The target is a peptidoglycan binding-like domain-containing protein from Actinomycetes.

Target sequence: MPLQSPLFVDDARLNACLVQDSAHVTQGSSGPHVAKIQLALLMIDGLAIDPAEIDAESYGASTASAVLAFKTARSILGPGQVTPDDIVGKRTVAALDAELLTKQSALDGIPQDYCGNENEAIA

Starting binder: MDEKFLKAVLEAAKAGKEIPPEEVKAMLKKYGFKLLATDYYDKKSGREVIFAMLYSKKSGRVISFIADDLTLDDLEKIMKELQ

Here is the predicted structure of the unmutated complex.
Amino acid sequence: MPLQSPLFVDDARLNACLVQDSAHVTQGSSGPHVAKIQLALLMIDGLAIDPAEIDAESYGASTASAVLAFKTARSILGPGQVTPDDIVGKRTVAALDAELLTKQSALDGIPQDYCGNENEAIA
Amino acid sequence: MDEKFLKAVLEAAKAGKEIPPEEVKAMLKKYGFKLLATDYYDKKSGREVIFAMLYSKKSGRVISFIADDLTLDDLEKIMKELQ
Repeated sequence: MPLQSPLFVDDARLNACLVQDSAHVTQGSSGPHVAKIQLALLMIDGLAIDPAEIDAESYGASTASAVLAFKTARSILGPGQVTPDDIVGKRTVAALDAELLTKQSALDGIPQDYCGNENEAIA
Repeated sequence: MDEKFLKAVLEAAKAGKEIPPEEVKAMLKKYGFKLLATDYYDKKSGREVIFAMLYSKKSGRVISFIADDLTLDDLEKIMKELQ
């Protein structure tokens, strides 16, 4: 099943994580798919990530630590693992996607109030 | 700024809507925000919409919202609140 969250659904690189072990995202990676992982971690858990890594869209030590924290809190393990690693693979990208969908559903009412039909209501 | 959001803003400007790309870029820089946007099929409304995320470099806060009817004044209000 492809990714479904607005942030992830159209990203071919992140969708590849669902079906290909070679598509795992790890330290040393950079690009828009890393930016999406970083923003997902911020939105879901509020994890601090070094702003330099966010600006560069770069999976550095701070991003890796945030991924590890996300996985540890959820006990996300790959085959044969007894402790989580700091790699975004199939299970991690699917978990991020599912939680983004939950966060989006909770925020749907906020954008309407926030994005301003206020002018129309006054009339 | 994500290319899809910028493209949608450009198409809306051609249709006479109020958000030019230059002013969005200037506002992002002024308030220290990163913007990421994409097309998204919204099951709740049954429509394809612009989904956006804003990240404040100053506060580290992030929000998501549907940007289709967003005015520049709306965007500035959001940024001032989250800055």

Every structure and binding outcome described here comes from computation, and none has been measured.

## Step 1: Position 63

With tyrosine in place of Ile63, on the binder's third strand, predicted affinity decreases sharply. The isoleucine packs against the target's Tyr114, whereas the variant cannot be placed reliably on the target. A larger, more polar ring may not fit here. The starting binder remains the working design.

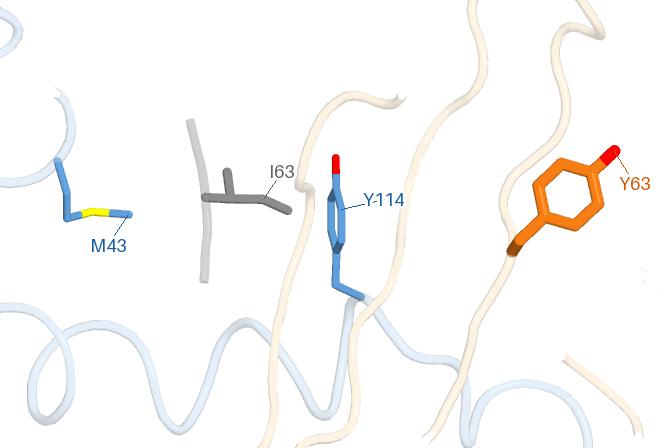
Tyrosine in place of Ile63, overlaid on the earlier pose near target Met43 and Tyr114, with the old side chain gray, the new one orange and target residues blue. Here and below, any dashes link polar atoms that lie close in one sampled model; the text counts only contacts that most of the models share.

## Step 2: Positions 60 and 74

Methionine in place of Gly60 and tyrosine in place of Asp74 make a poorer predicted binder. Gly60, on strand 3, grazes the target's Leu42, and Asp74, on helix 3, grazes its Cys115. Both changes add bulk, and either could be why the modelled complex becomes uncertain. Neither is kept.

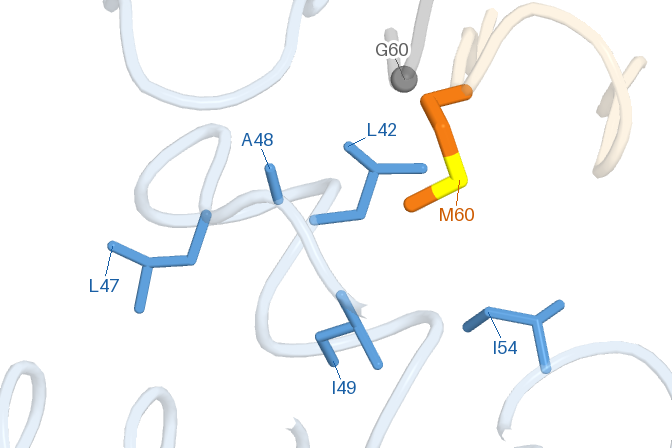
Methionine in place of Gly60, with target Leu42, Leu47, Ala48, Ile49 and Ile54.

## Step 3: Position 40

Valine in place of Tyr40, on strand 1, is strongly disfavored by the calculation. The tyrosine rests against the target's Pro6, and without it no dependable pose emerges. Aromatic rings pack well on proline, and valine is probably too short to substitute. Tyr40 stays.

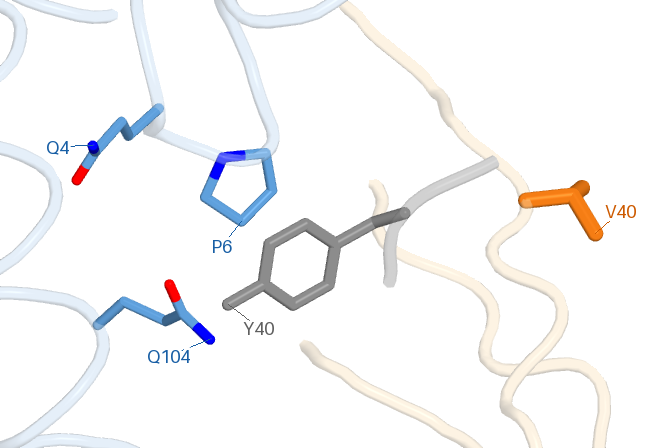
Valine in place of Tyr40, overlaid on the earlier pose beside target Gln4, Pro6 and Gln104.

## Step 4: Positions 64 and 74

Aspartate in place of Ser64, together with glutamate in place of Asp74, gives a predicted gain. On strand 3, the serine only brushes the target's Met43 and Leu107, while the aspartate packs against Met43. Position 74 loses its light touch on the target's Cys115. The binder also shifts, so the credit is hard to assign. Both changes enter the working design.

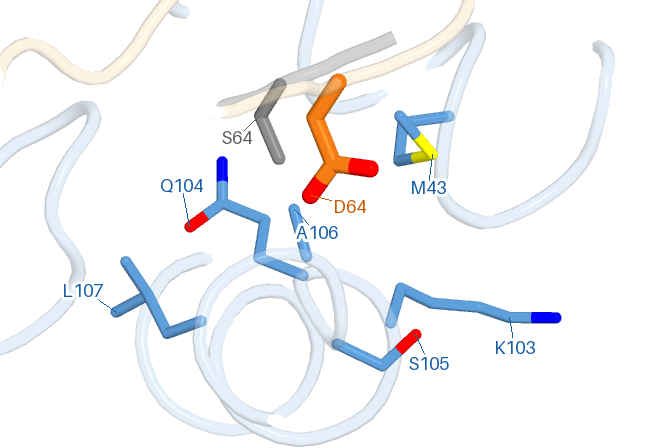
Aspartate in place of Ser64, with target Met43 and Lys103 through Leu107.

## Step 5: Positions 51, 55 and 64

Lysine in place of Phe51, arginine in place of Tyr55 and serine in place of Asp64 bring a large predicted loss. The two aromatics on strand 2 cover the target's Pro6, Leu39, Leu42 and Ile54, and Asp64 meets its Met43. Putting charges against that nonpolar surface may explain why no convincing complex forms, though the return to serine could contribute. All three are dropped.

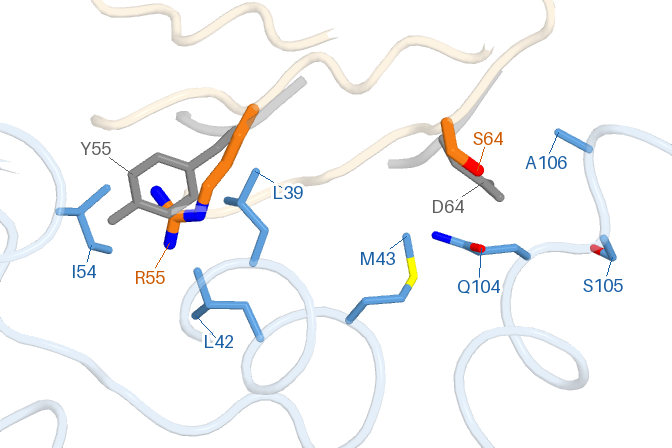
Arginine in place of Tyr55 and serine in place of Asp64, overlaid on the earlier pose near target Leu39, Leu42, Met43, Ile54 and Ser105.

## Step 6: Positions 36 and 78

Predicted affinity increases with methionine in place of Leu36 and lysine in place of Ile78. On strand 1, the methionine keeps leucine's packing against the target's Lys36 and Leu39 but gives up its Leu7. Position 78, on helix 3, has no lasting target contact either way. The pose moves again, and these contacts offer no clear explanation. Both changes carry forward.

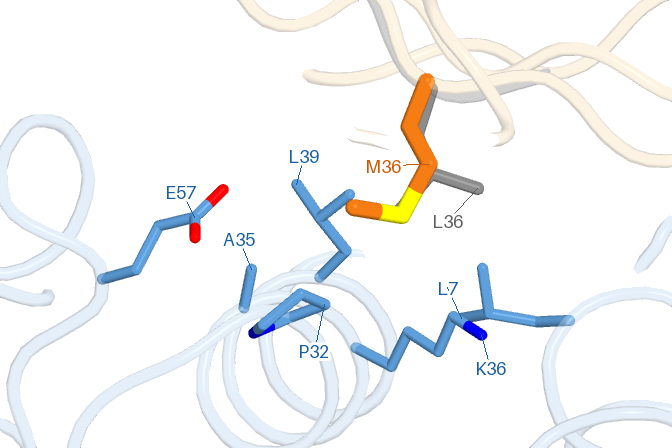
Methionine in place of Leu36, with target Leu7, Ala35, Lys36 and Leu39 among its neighbors.

## Step 7: Positions 42 and 47

For glutamine in place of Asp42 and methionine in place of Arg47, the predicted effect is strongly negative. Asp42, on strand 1, packs against the target's Ile110, while Arg47, on strand 2, skims its Ile110 and Pro111. The variant has no reliable placement, so one or both charged residues may help organize this edge. The working design is unchanged.

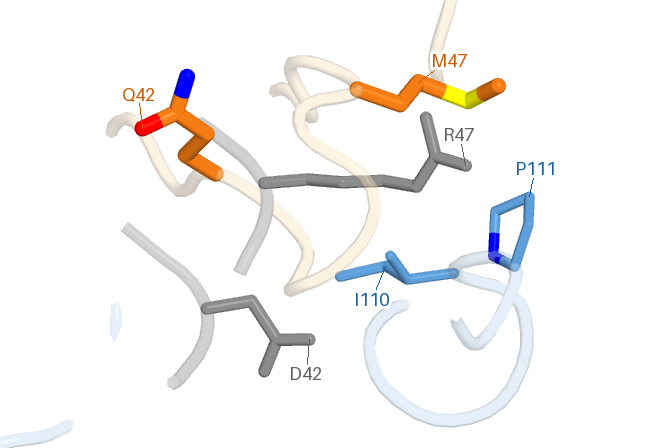
Glutamine in place of Asp42 and methionine in place of Arg47, overlaid on the earlier pose by target Ile110 and Pro111.

## Step 8: Position 80

Glutamate in place of Lys80, on helix 3, makes a much better predicted binder. Neither side chain touches the target consistently, but contacts appear elsewhere. The binder's Glu18 forms a salt bridge with target Lys36, its Tyr40 hydrogen-bonds to the backbone of target Gln4, and its Ser45 packs on target Ile110. The charge reversal seems to act indirectly, by a route the contacts do not reveal. It is kept.

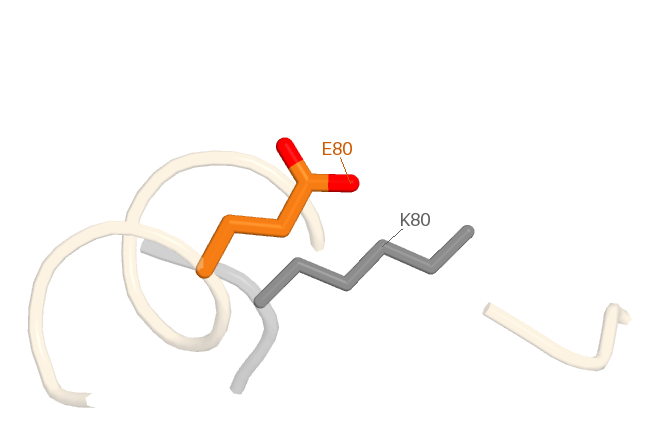
Glutamate in place of Lys80, with no target residue near enough to draw.

## Step 9: Positions 47, 51 and 65

The calculation heavily disfavors leucine in place of Arg47, isoleucine in place of Phe51 and tyrosine in place of Phe65. The original residues meet the target at Ile110, at Pro6 and Gln104, and lightly at Ala106, respectively. With strands 2 and 3 altered together, the pose becomes uncertain and no single cause can be picked out. The set is discarded.

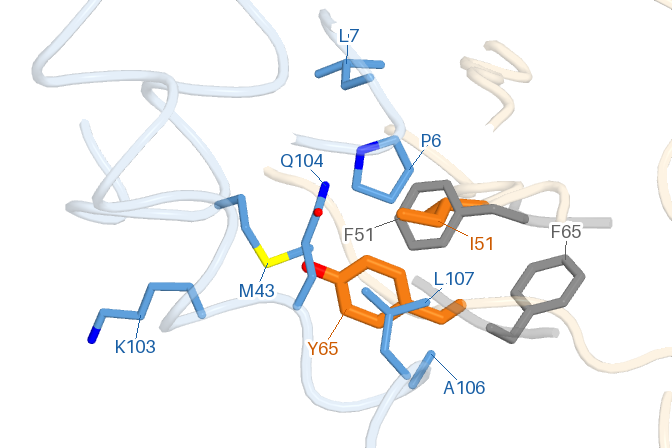
Isoleucine in place of Phe51 and tyrosine in place of Phe65, overlaid on the earlier pose near target Pro6, Gln104 and Ala106.

## Step 10: Positions 19, 57 and 78

Glutamine in place of Ile19, tyrosine in place of Lys57 and leucine in place of Lys78 have a positive predicted effect. At loop position 57, lysine packs only on the target's Pro51. Tyrosine spreads across Pro51, Ile54 and Asp55 and hydrogen-bonds to Asp55, plausibly because a ring with a hydroxyl suits this mixed surface. In another loop, Gln19 just reaches the target's Glu57, while position 78 still makes no steady contact. Tyrosine's share of the gain is not isolated, and all three join the working design.

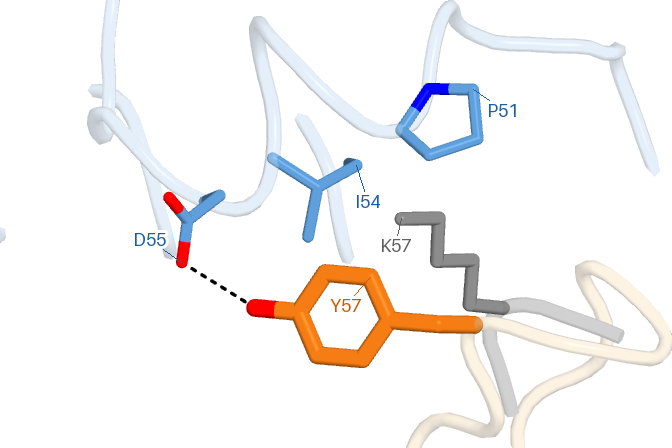
Tyrosine in place of Lys57, with target Pro51, Ile54 and Asp55.

## Step 11: Positions 47 and 55

With serine in place of Arg47 and lysine in place of Tyr55, predicted affinity falls steeply. By now Arg47 packs on the target's Ile110 and Pro111, hydrogen-bonds to the Pro111 backbone and forms a salt bridge with Asp113. Tyr55 covers the target's Leu42 and Ile54. Serine lacks arginine's reach and charge, and lysine is a poor match for nonpolar surface, so either could account for the unresolved pose. Neither is adopted.

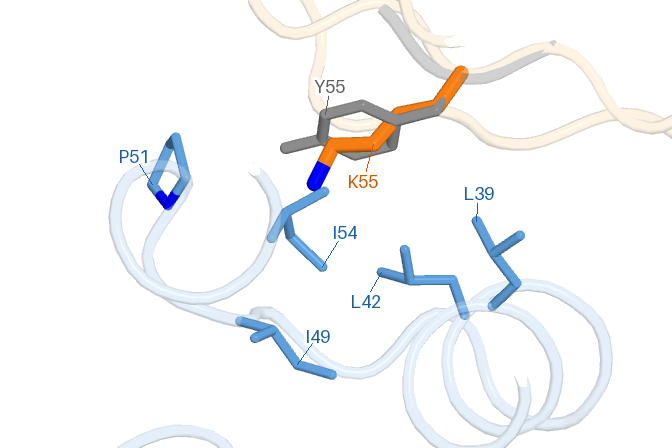
Lysine in place of Tyr55, overlaid on the earlier pose among target Leu39, Leu42, Ile49, Pro51 and Ile54.

## Step 12: Position 45

Threonine in place of Ser45 leaves predicted affinity about level. This loop residue keeps its contact with the target's Ile110 and adds Gln112, but the binder's Arg47 stops packing on target Pro111. The extra methyl group appears to trade one contact for another. Serine stays.

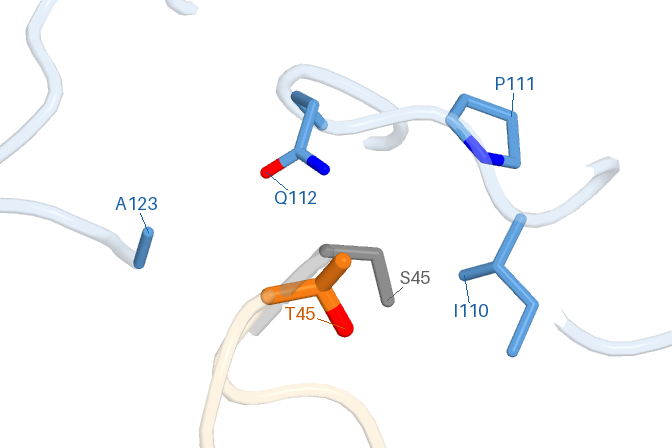
Threonine in place of Ser45, with target Ile110, Pro111, Gln112 and Ala123.

## Step 13: Positions 49 and 65

A large predicted loss follows leucine in place of Val49 and alanine in place of Phe65. Val49, on strand 2, packs on the target's Ile110, and Phe65 brushes its Ala106. Neither replacement holds a contact. The binder moves, and its Tyr40 loses the target's Gln4, Val9 and Leu107, suggesting that one or both positions help seat the sheet. The pair is rejected.

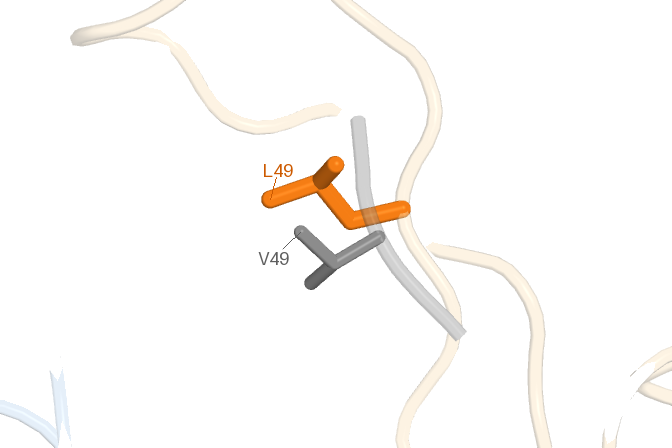
Leucine in place of Val49, with the old binder overlaid on the new pose and no target residue near enough to draw.

## Step 14: Positions 42 and 57

Tryptophan in place of Asp42 and asparagine in place of Tyr57 yield a far poorer predicted binder. The first puts a large ring where aspartate meets the target's Ile110, and the second removes the ring covering its Pro51, Ile54 and Asp55. The variant finds no trustworthy pose, and either change could be responsible. Both are set aside.

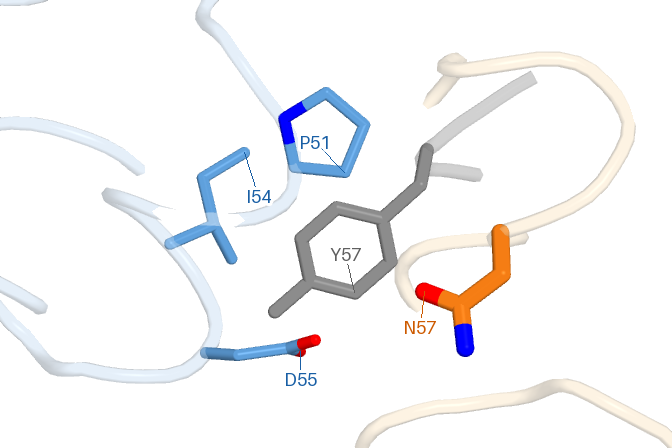
Asparagine in place of Tyr57, with target Pro51, Ile54 and Asp55.

## Step 15: Position 29

Asparagine in place of Lys29, on helix 2, is essentially neutral in the calculation. A hydrogen bond replaces the salt bridge to the target's Asp55, and the binder's Arg47 loses its salt bridge to target Asp113. A polar partner for Asp55 seems to be enough here. The working design retains lysine.

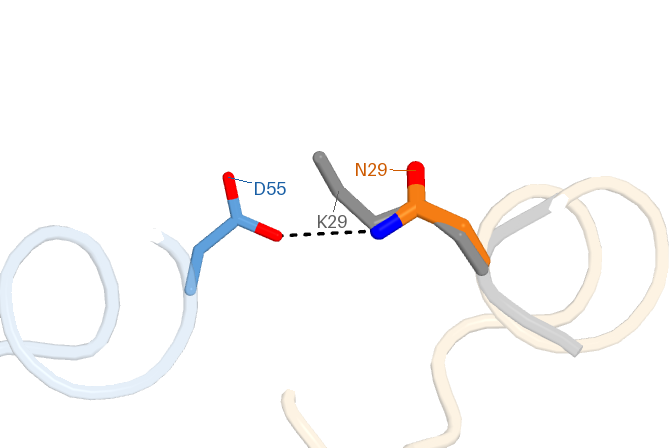
Asparagine in place of Lys29, beside target Asp55.

## Step 16: Positions 29, 42 and 57

Predicted affinity decreases greatly with isoleucine in place of Lys29, glutamate in place of Asp42 and tryptophan in place of Tyr57. The changes remove both the lysine charge and the tyrosine hydroxyl from around the target's Asp55, and lengthen the side chain by its Ile110. Any of these might explain the lack of a well-defined complex. None is kept.

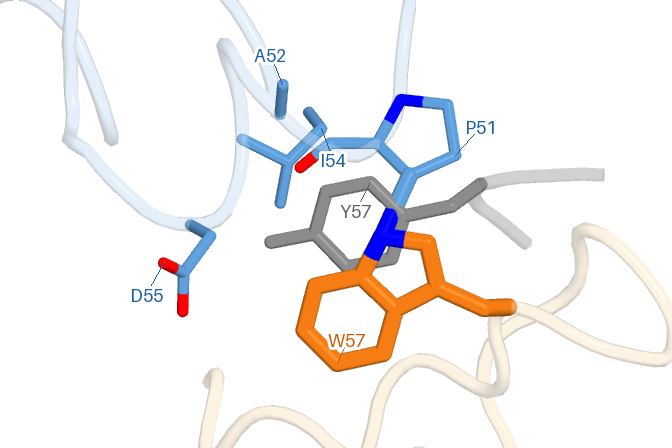
Tryptophan in place of Tyr57, with target Pro51, Ala52, Ile54 and Asp55.

## Step 17: Position 64

Arginine in place of Asp64 produces a large predicted loss. The aspartate now packs on the target's Met43, Gln104 and Ala106, and hydrogen-bonds to Ser105 and the backbone of Ser105 and Ala106. Arginine keeps Met43 and Gln104, adds Lys103 and Leu107, and bonds instead to the backbone of Leu100 and Lys103. The binder shifts, pulling its Tyr40 off target Leu107 and its Asp42 and Ser45 off target Ile110. The site probably needs a short hydrogen-bond acceptor, and aspartate stays.

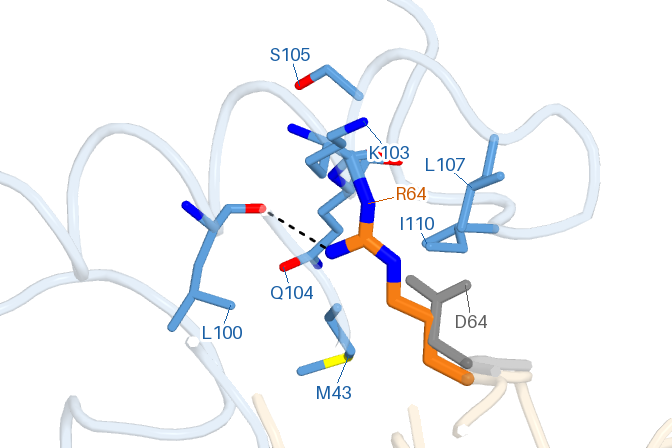
Arginine in place of Asp64, with target Met43, Leu100, Lys103, Gln104, Ser105, Leu107 and Ile110.

## Step 18: Positions 63 and 65

Valine in place of Ile63 and leucine in place of Phe65 make little predicted difference. Old and new side chains alike only graze the target, at Met43 and Ala106 respectively. These strand 3 positions apparently tolerate somewhat smaller hydrophobic residues. The working design stands.

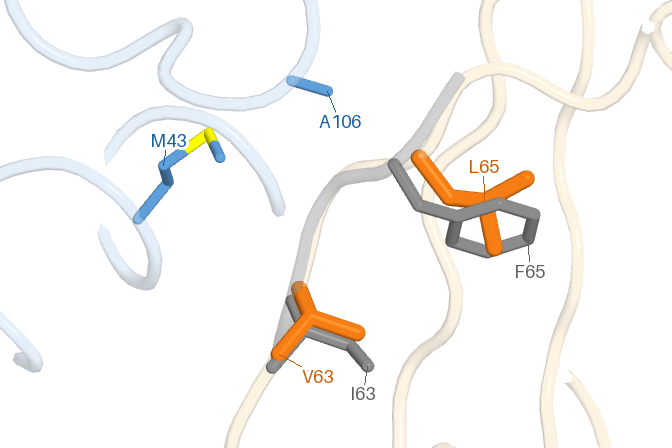
Valine in place of Ile63 and leucine in place of Phe65, with target Met43 and Ala106.

## What the target wants

The best design is the one from step 10, a far better predicted binder than the start, with a confidently modelled interface. It carries Gln19, Met36, Tyr57, Asp64, Glu74, Leu78 and Glu80.

Final binder: MDEKFLKAVLEAAKAGKEQPPEEVKAMLKKYGFKLMATDYYDKKSGREVIFAMLYSYKSGRVIDFIADDLTLDELEKLMEELQ

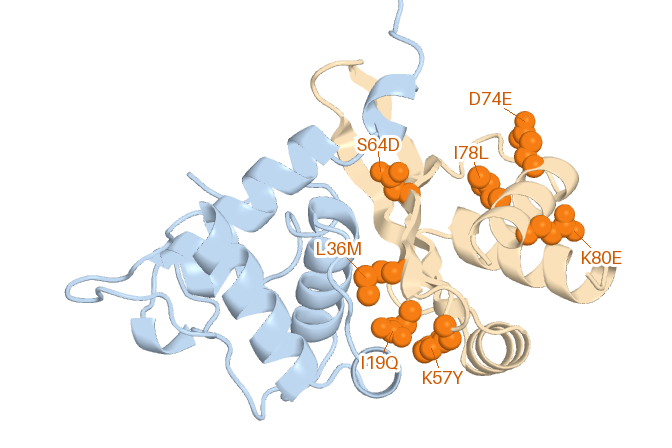
The final complex, with the target pale blue, the binder pale orange and the side chains that differ from the start as orange spheres.

The predictions favor a sheet with a hydrophobic center. The binder's Met36, Phe51, Met53, Tyr55 and Val62 cover the target's Pro6, Leu7, Leu39, Leu42, Met43 and Ile54, while its Val49 and Ile66 meet target Ile110. Two single changes give the clearest evidence on what contact positions need: an aromatic at binder position 40, against target Pro6, and a short acidic side chain at 64, by target Ser105 and Ala106.

Around the rim, the models favor polar partners for the target's acidic residues. The binder's Tyr57 and Lys29 engage Asp55, its Lys34 pairs with Glu57, and its Arg47 reaches Asp113. Asparagine serves about as well at position 29. Away from the interface, glutamate at binder position 80 is strongly favored over lysine.

The calculations argue against valine at binder position 40, arginine at 64 and, at least in the starting pose, tyrosine at 63. Positive charges at 51 or 55 and replacements for Asp42, Arg47 or Tyr57 also look risky, though each was tried only alongside other changes.